User: The target is a pyridoxamine 5'-phosphate oxidase N-terminal domain-containing protein from Actinomycetota.

Target sequence: MWIIVDGGQVVFNTGRDTPKGRALARDSRVVICVDDPHPPYSFVQVQGVASLTDDSPELLDIATRIARRYMGAERAEEFGRRNAVPGELVVRVRPTKVIAGFDISG

Starting nanobody: EVQLVESGGGLVQAGGSLRLSCAASGSISSIFVMGWYRQAPGKQRVVVASILSDDVALYSNSVKGRFTISRDNAKNTVYLQMNSLKPEDTAVYYCWLLTTDLRAYWGQGTQVTVSS

Modelled complex:
Amino acid sequence: MWIIVDGGQVVFNTGRDTPKGRALARDSRVVICVDDPHPPYSFVQVQGVASLTDDSPELLDIATRIARRYMGAERAEEFGRRNAVPGELVVRVRPTKVIAGFDISG
Amino acid sequence: EVQLVESGGGLVQAGGSLRLSCAASGSISSIFVMGWYRQAPGKQRVVVASILSDDVALYSNSVKGRFTISRDNAKNTVYLQMNSLKPEDTAVYYCWLLTTDLRAYWGQGTQVTVSS
């Protein structure tokens, strides 16, 4: 799952009518797990409370910024427009606990 | 890369206070979280306190009300004021930093020993 960090929040987008979108509409408590596939194989877990917004300009901005992070500046606008479609929501997670660690078994 | 240097640890009697400091240096991208973990003898390293880039502080239940985390953004420095110390607070305290790229960095630790 592609994410960015913005103003102390973890931000991503998801479809309103997906299993994830429907679950977040029912229960705003969320756990986000991100692994680093590079040594030393760190992980991050963010526990928090999600808020969802249905605002097309914000969705385009967020989707473009996410695309820039994962696809680079050259592809950011193309992928931002492609992903910022009707039915997508911006999800903002306000952290209540942040855990980080390393997989030291390797 | 990023280096974290802790200071302020030591030996203190129960009921006493200590203030830990941690300075971050090096090639630091934007900071998401700074904070403190501790590792007691024979136990896993656990989170104690965190401060987010918007100055929201998060505490474990075991230290809430006794410890206060704060930071100085100009110096990339985080502090932990530890009051009403108990023998169970004895541990190595590690500074940690999480960037907005979700990269975690750790200091080498500073020993805190609380005697009865």
């Amino acid at each position: 799952m592609w994410i960015i960090v913005d103003g102390g929040q973890v931000v991503f987008n998801t479809g309103r009518d997906t299993p994830k979108g429907r679950a977040l509409a029912r229960d705003s408590r969320v756990v986000i797990c991100v692994d680093d596939p590079h040594p030393p194989y760190s992980f991050v877990q963010v526990q928090g409370v999600a808020s969802l917004t249905d605002d097309s300009p914000e969705l385009l901005d967020i989707a473009t910024r996410i695309a820039r992070r994962y696809m680079g500046a050259e592809r950011a606008e193309e992928f931002g427009r492609r992903n910022a479609v009707p039915g997508e929501l911006v999800v903002r997670v306000r952290p209540t606990k942040v855990i980080a660690g390393f997989d030291i078994s390797g | 890369e990023v280096q974290l240097v802790e200071s302020g640890g030591g030996l203190v009697q129960a009921g006493g206070s200590l203030r830990l400091s941690c300075a971050a240096s090096g090639s630091i991208s934007s900071i998401f979280v700074m904070g403190w973990y501790r590792q007691a003898p024979g136990k896993q390293r656990v989170v104690v306190a965190s401060i987010l880039s918007d100055d929201v502080a998060l505490y474990s239940n075991s230290v809430k009300g006794r410890f206060t985390i704060s930071r100085d953004n100009a110096k990339n420095t985080v502090y932990l004021q530890m009051n009403s110390l108990k023998p169970e607070d004895t541990a190595v305290y590690y500074c940690w930093l999480l960037t907005t790229d979700l990269r975690a960095y750790w200091g080498q630790g500073t020993q805190v020993t609380v005697s009865s």

What is the site like?

Advisor: It is mostly strands rich in hydrophobic residues, with a loop at target G7 and G8 and a helix carrying target R69 and Y70. All structures and outcomes here are computed predictions, not measurements. Numbering is sequential along each chain, not an antibody scheme.

User: Nanobody A104, in CDR3, grazes target A100. Is A to L at position 104 likely to hurt binding?

Advisor: Yes, it is predicted to hurt. Leucine rests against target V44 and A100, but binder V33 loses target V98, suggesting that the bulk shifts the fit.

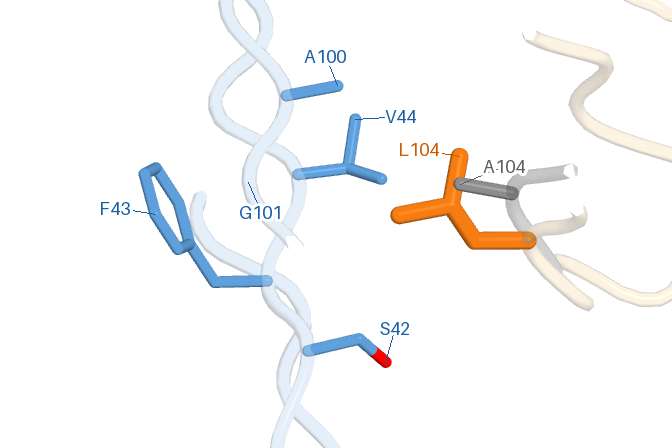
A to L at position 104 (old side chain gray, new orange), with target S42, F43, V44, A100 and G101 in blue. Each close-up shows one of several predicted models, with close polar atoms joined by dashes; the text counts only contacts that most of the models share.

User: In CDR1, V33 touches target V98. How does V to I at position 33 change affinity?

Advisor: It lowers predicted affinity. Isoleucine only brushes target V46 and V98. The framework gains contacts, but binder Y37 loses a hydrogen bond and R103 its salt bridge to target D36, which may cost more.

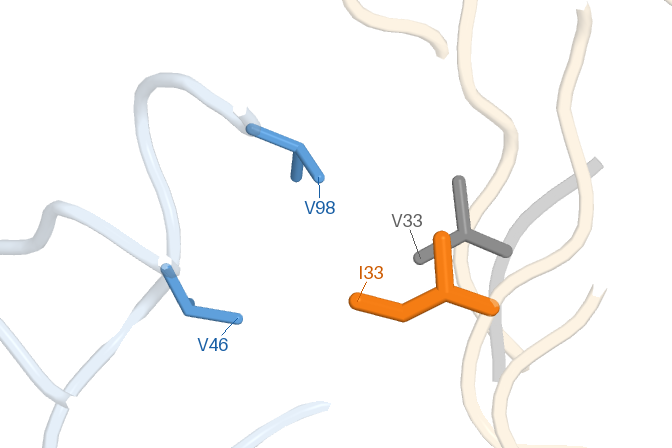
V to I at position 33, with target V46 and V98.

User: CDR2's A57 has no stable contact. Is V to I at position 33 plus A to P at position 57 tighter, looser or the same?

Advisor: Looser, as modelled. Proline adds no contact, isoleucine again hardly reaches the target, and the same salt bridge disappears.

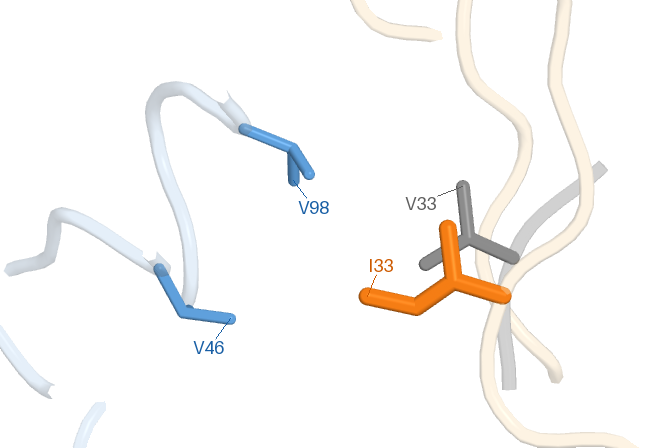
This mutant's V to I at position 33, with target V46 and V98.

User: CDR1's F32 sits against target V5, G8, V10 and P95. Does F to Y at position 32 hurt?

Advisor: Yes, predicted binding weakens. Tyrosine hydrogen-bonds to the backbone of target G8 but leaves target P95. A hydroxyl may suit this greasy patch poorly.

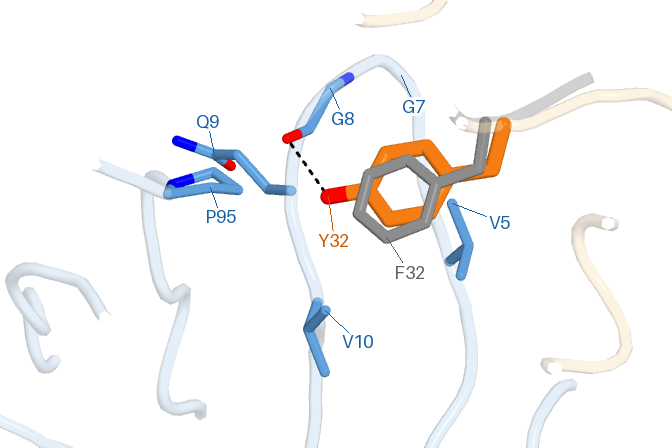
F to Y at position 32, with target V5, G8, V10 and P95.

User: CDR2's L52 touches target P95, and the backbone of CDR3's D101 hydrogen-bonds to target R69. How do L to V at position 52 and D to W at position 101 change affinity?

Advisor: They raise predicted affinity, so this mutant becomes the template for further edits. Valine meets target G8 and P95, tryptophan lies against target R69 and Y70, and binder D54 reaches target G7. Broader packing may explain it, though neither edit is isolated.

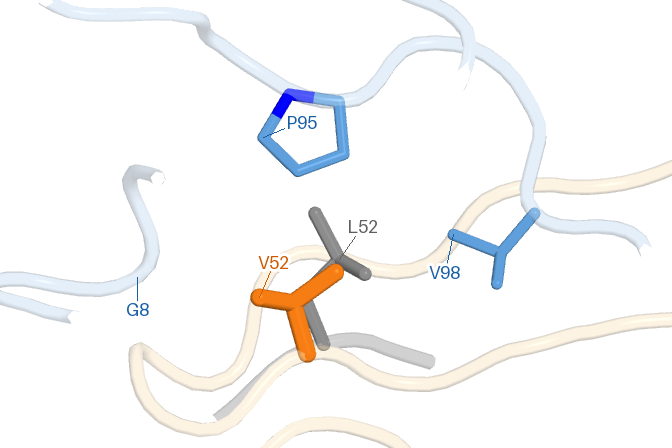
L to V at position 52, with target G8, P95 and V98.

User: Binder F32 keeps its patch, while CDR3's T100 touches target V5 and makes a backbone hydrogen bond to target R69. What is the verdict on F to Q at position 32 with T to R at position 100?

Advisor: Much looser, by prediction, with no reliable pose to inspect. Placing polar side chains against the target's valines is a plausible cause, but either edit could be responsible.

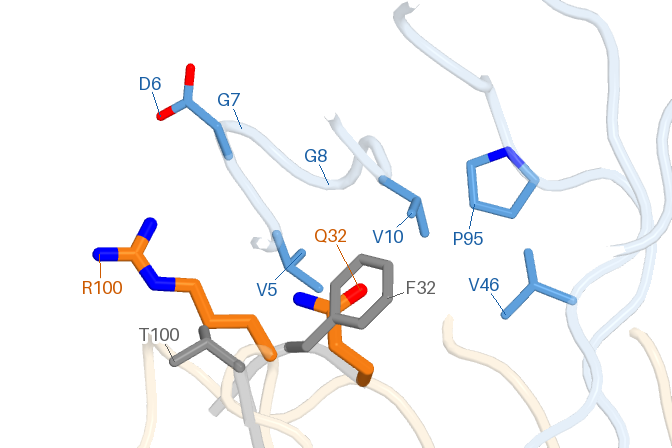
F to Q at position 32 and T to R at position 100, with target V5, G8, V10 and P95.

User: CDR2's D54 rests on target G7 and G8, beside that patch. Do F to L at position 32 and D to H at position 54 hurt?

Advisor: Yes, predicted binding falls sharply. Leucine keeps only target V5 and V10, and histidine finds no lasting contact. Both let go of the target's glycine loop, which probably matters.

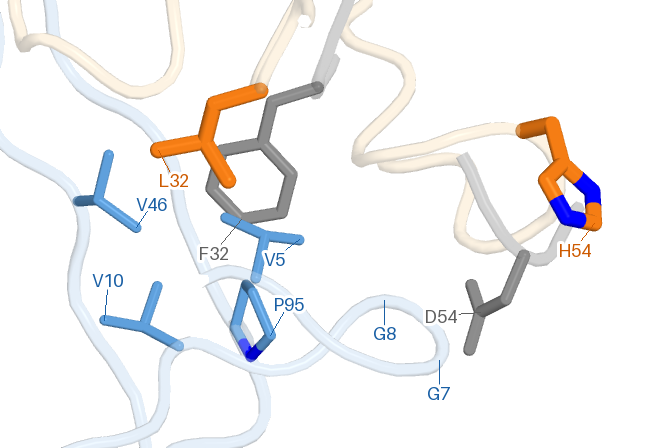
F to L at position 32 and D to H at position 54, with target V5, G7, G8, V10 and P95.

User: At that same loop contact, how does D to E at position 54 change affinity?

Advisor: It is expected to lower it. Glutamate keeps the charge but loses target G7 and G8, so aspartate's shorter length seems important.

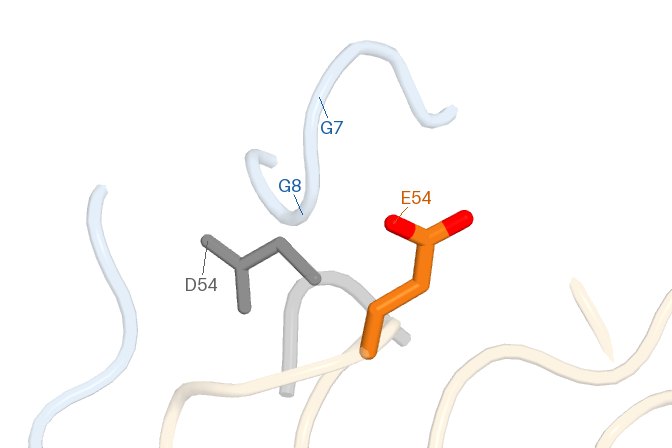
D to E at position 54, with target G7 and G8.

User: Binder W101 lies against target R69 and Y70. Is W to T at position 101 tighter, looser or the same?

Advisor: About the same in prediction, so tryptophan stays. Threonine trades that packing for a backbone hydrogen bond to target R69, suggesting the ring is dispensable.

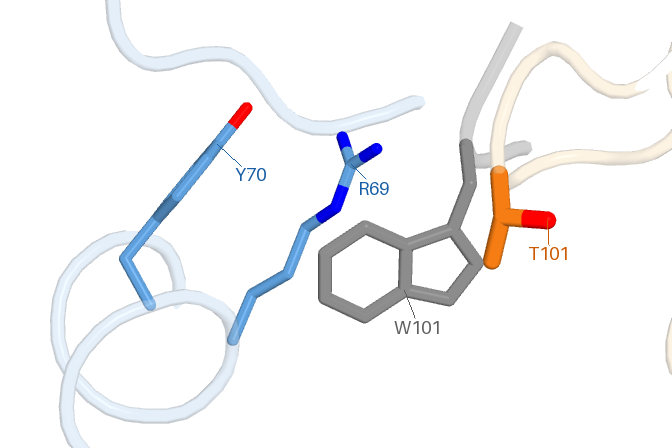
W to T at position 101, with target R69 and Y70.

User: Binder V33 now only grazes target V98, and CDR2's S53 skims target V5 and G8. Do V to I at position 33 and S to Q at position 53 hurt?

Advisor: No, they are predicted to help, and both join the template. Glutamine hydrogen-bonds to the backbone of target G7 and G8, which lack shielding side chains. Isoleucine now settles against target V46 and V98. Its earlier losses make glutamine or the changed surroundings the likelier explanation, but neither is isolated.

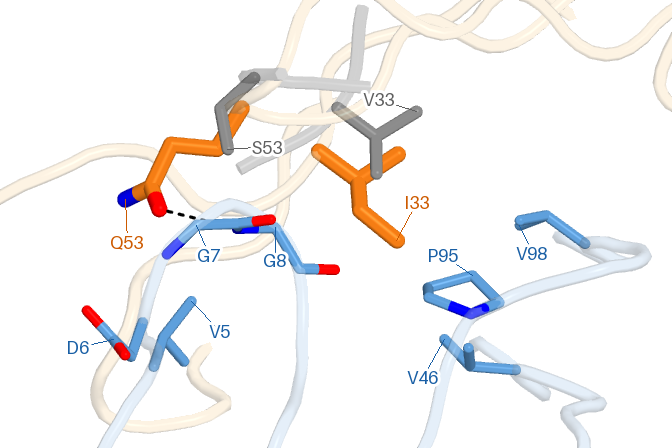
S to Q at position 53 and V to I at position 33, with target G7, G8, V46 and V98.

User: Binder T100 touches target V5, and now both its backbone and side chain hydrogen-bond to target R69. How does T to V at position 100 change affinity?

Advisor: Predicted affinity is about unchanged, and threonine stays. Valine keeps the packing and backbone bond, so shape apparently matters more than the hydroxyl.

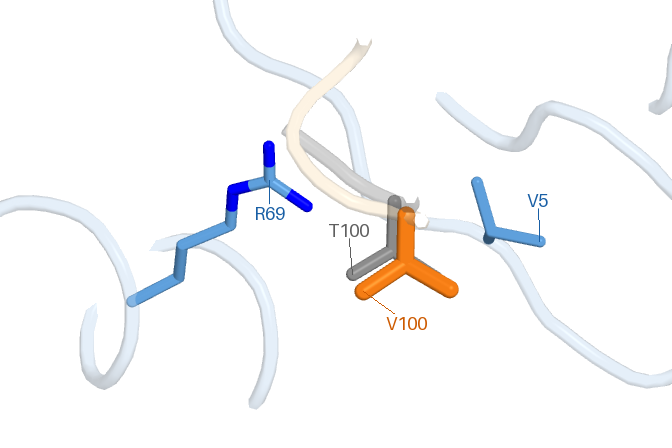
T to V at position 100, with target V5 and R69.

User: CDR3's L98 touches target V34. What is the verdict on L to W at position 98?

Advisor: Far looser, as modelled. Tryptophan spans target V34, V44 and V46, but binder I33, S50 and D54 each lose a contact. The large ring may push CDR1 and CDR2 away.

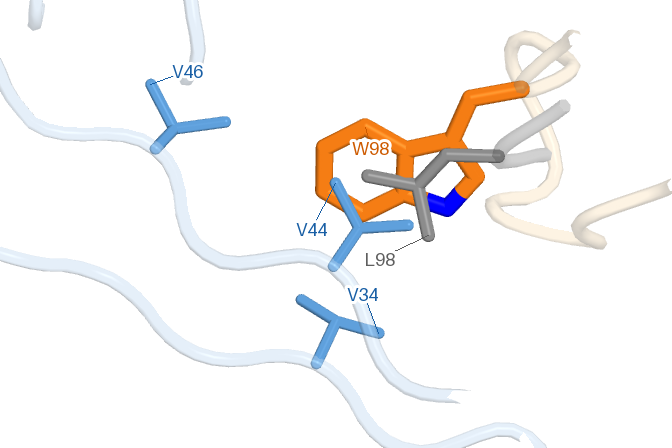
L to W at position 98, with target V34, V44 and V46.

User: Binder A104 now grazes target V44. Does A to L at position 104 hurt on this template?

Advisor: No, here it is predicted to help, and it joins the template. Leucine lies along target S42, F43 and V44, although binder I33 and R45 lose contacts. Earlier it met target V44 and A100, so the intervening edits may let it sit differently.

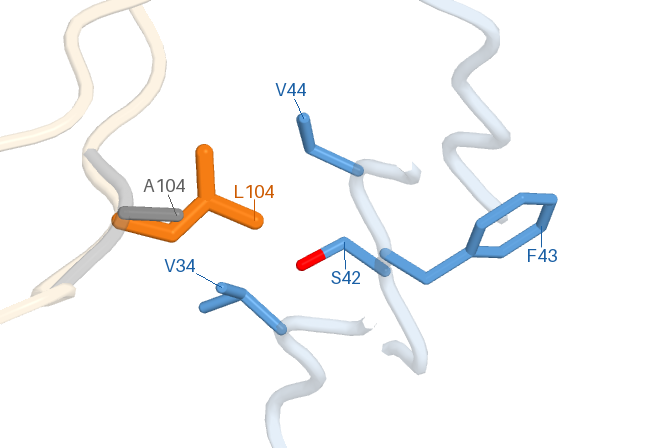
A to L at position 104, with target V34, S42, F43 and V44.

User: CDR3's W96 touches target V44 and V98. How does W to L at position 96 change affinity?

Advisor: Computed affinity stays about level, so the template keeps tryptophan. Leucine holds only target V44, but binder I33 and Y37 pick up target V98, perhaps compensating.

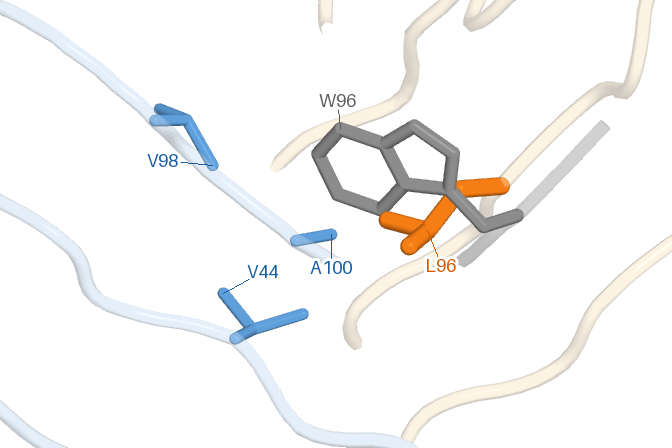
W to L at position 96, with target V44, V98 and A100.

User: Binder T100 still contacts target V5 and R69. Is T to Y at position 100 tighter, looser or the same?

Advisor: Much looser, in prediction. Tyrosine keeps target V5 but loses the backbone bond to target R69, and binder W101 leaves target Y70. Its bulk probably displaces CDR3 from the helix.

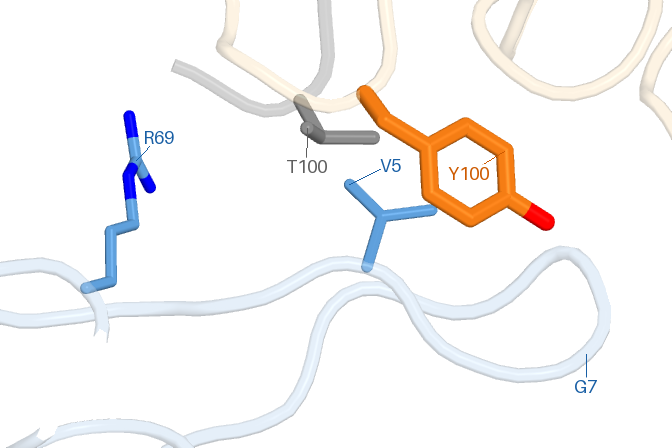
T to Y at position 100, with target V5, G7 and R69.

User: Binder V52 sits against target G8 and P95. Does V to W at position 52 hurt?

Advisor: Yes, predicted binding drops steeply. Tryptophan reaches target V46, P95 and V98, but binder F32, I33 and S50 lose contacts with those same residues. It appears to crowd out its neighbours.

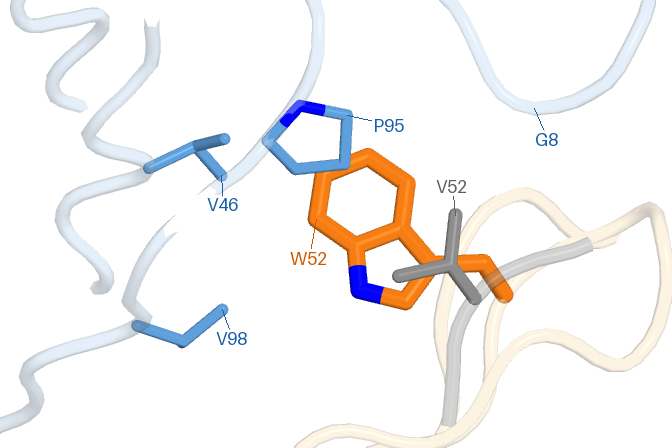
V to W at position 52, with target G8, V46, P95 and V98.

User: Which design is best overall?

Advisor: The template carrying I33, V52, Q53, W101 and L104, which is predicted to bind far better than the start, with a confidently modelled interface.

Its sequence: EVQLVESGGGLVQAGGSLRLSCAASGSISSIFIMGWYRQAPGKQRVVVASIVQDDVALYSNSVKGRFTISRDNAKNTVYLQMNSLKPEDTAVYYCWLLTTWLRLYWGQGTQVTVSS

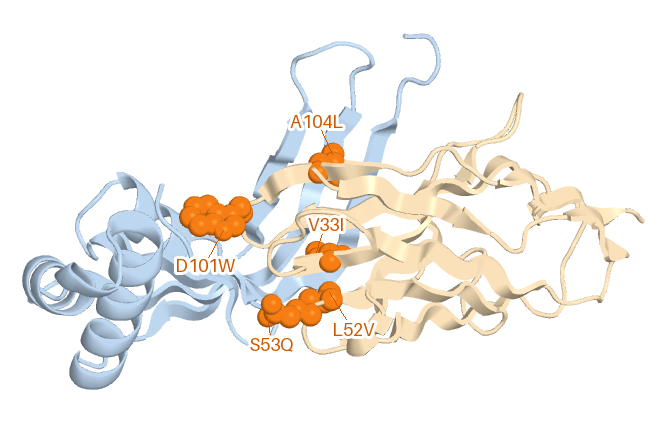
The final complex, target pale blue and binder pale orange, with side chains that differ from the start as orange spheres.

User: What does this target want from a binder?

Advisor: The predictions favor closely fitted hydrophobic side chains over the strands: binder F32 on target V5, V10 and P95, a compact V52, and leucine at 98. Binder I33 and L104 appear in improved designs only alongside other edits. Framework Y37, V47 and W106 cover the target strand around A100, though no edit tests them.

At the target's glycine loop, they favor binder Q53 for backbone hydrogen bonds and a short aspartate at 54. Near the helix, binder position 100 suits a small branched residue, threonine or valine. Position 101 tolerates threonine, and 96 tolerates leucine.

They argue against replacing binder F32, lengthening D54, or putting large aromatics at 52, 98 or 100, where added bulk seems to cost neighbouring residues their contacts.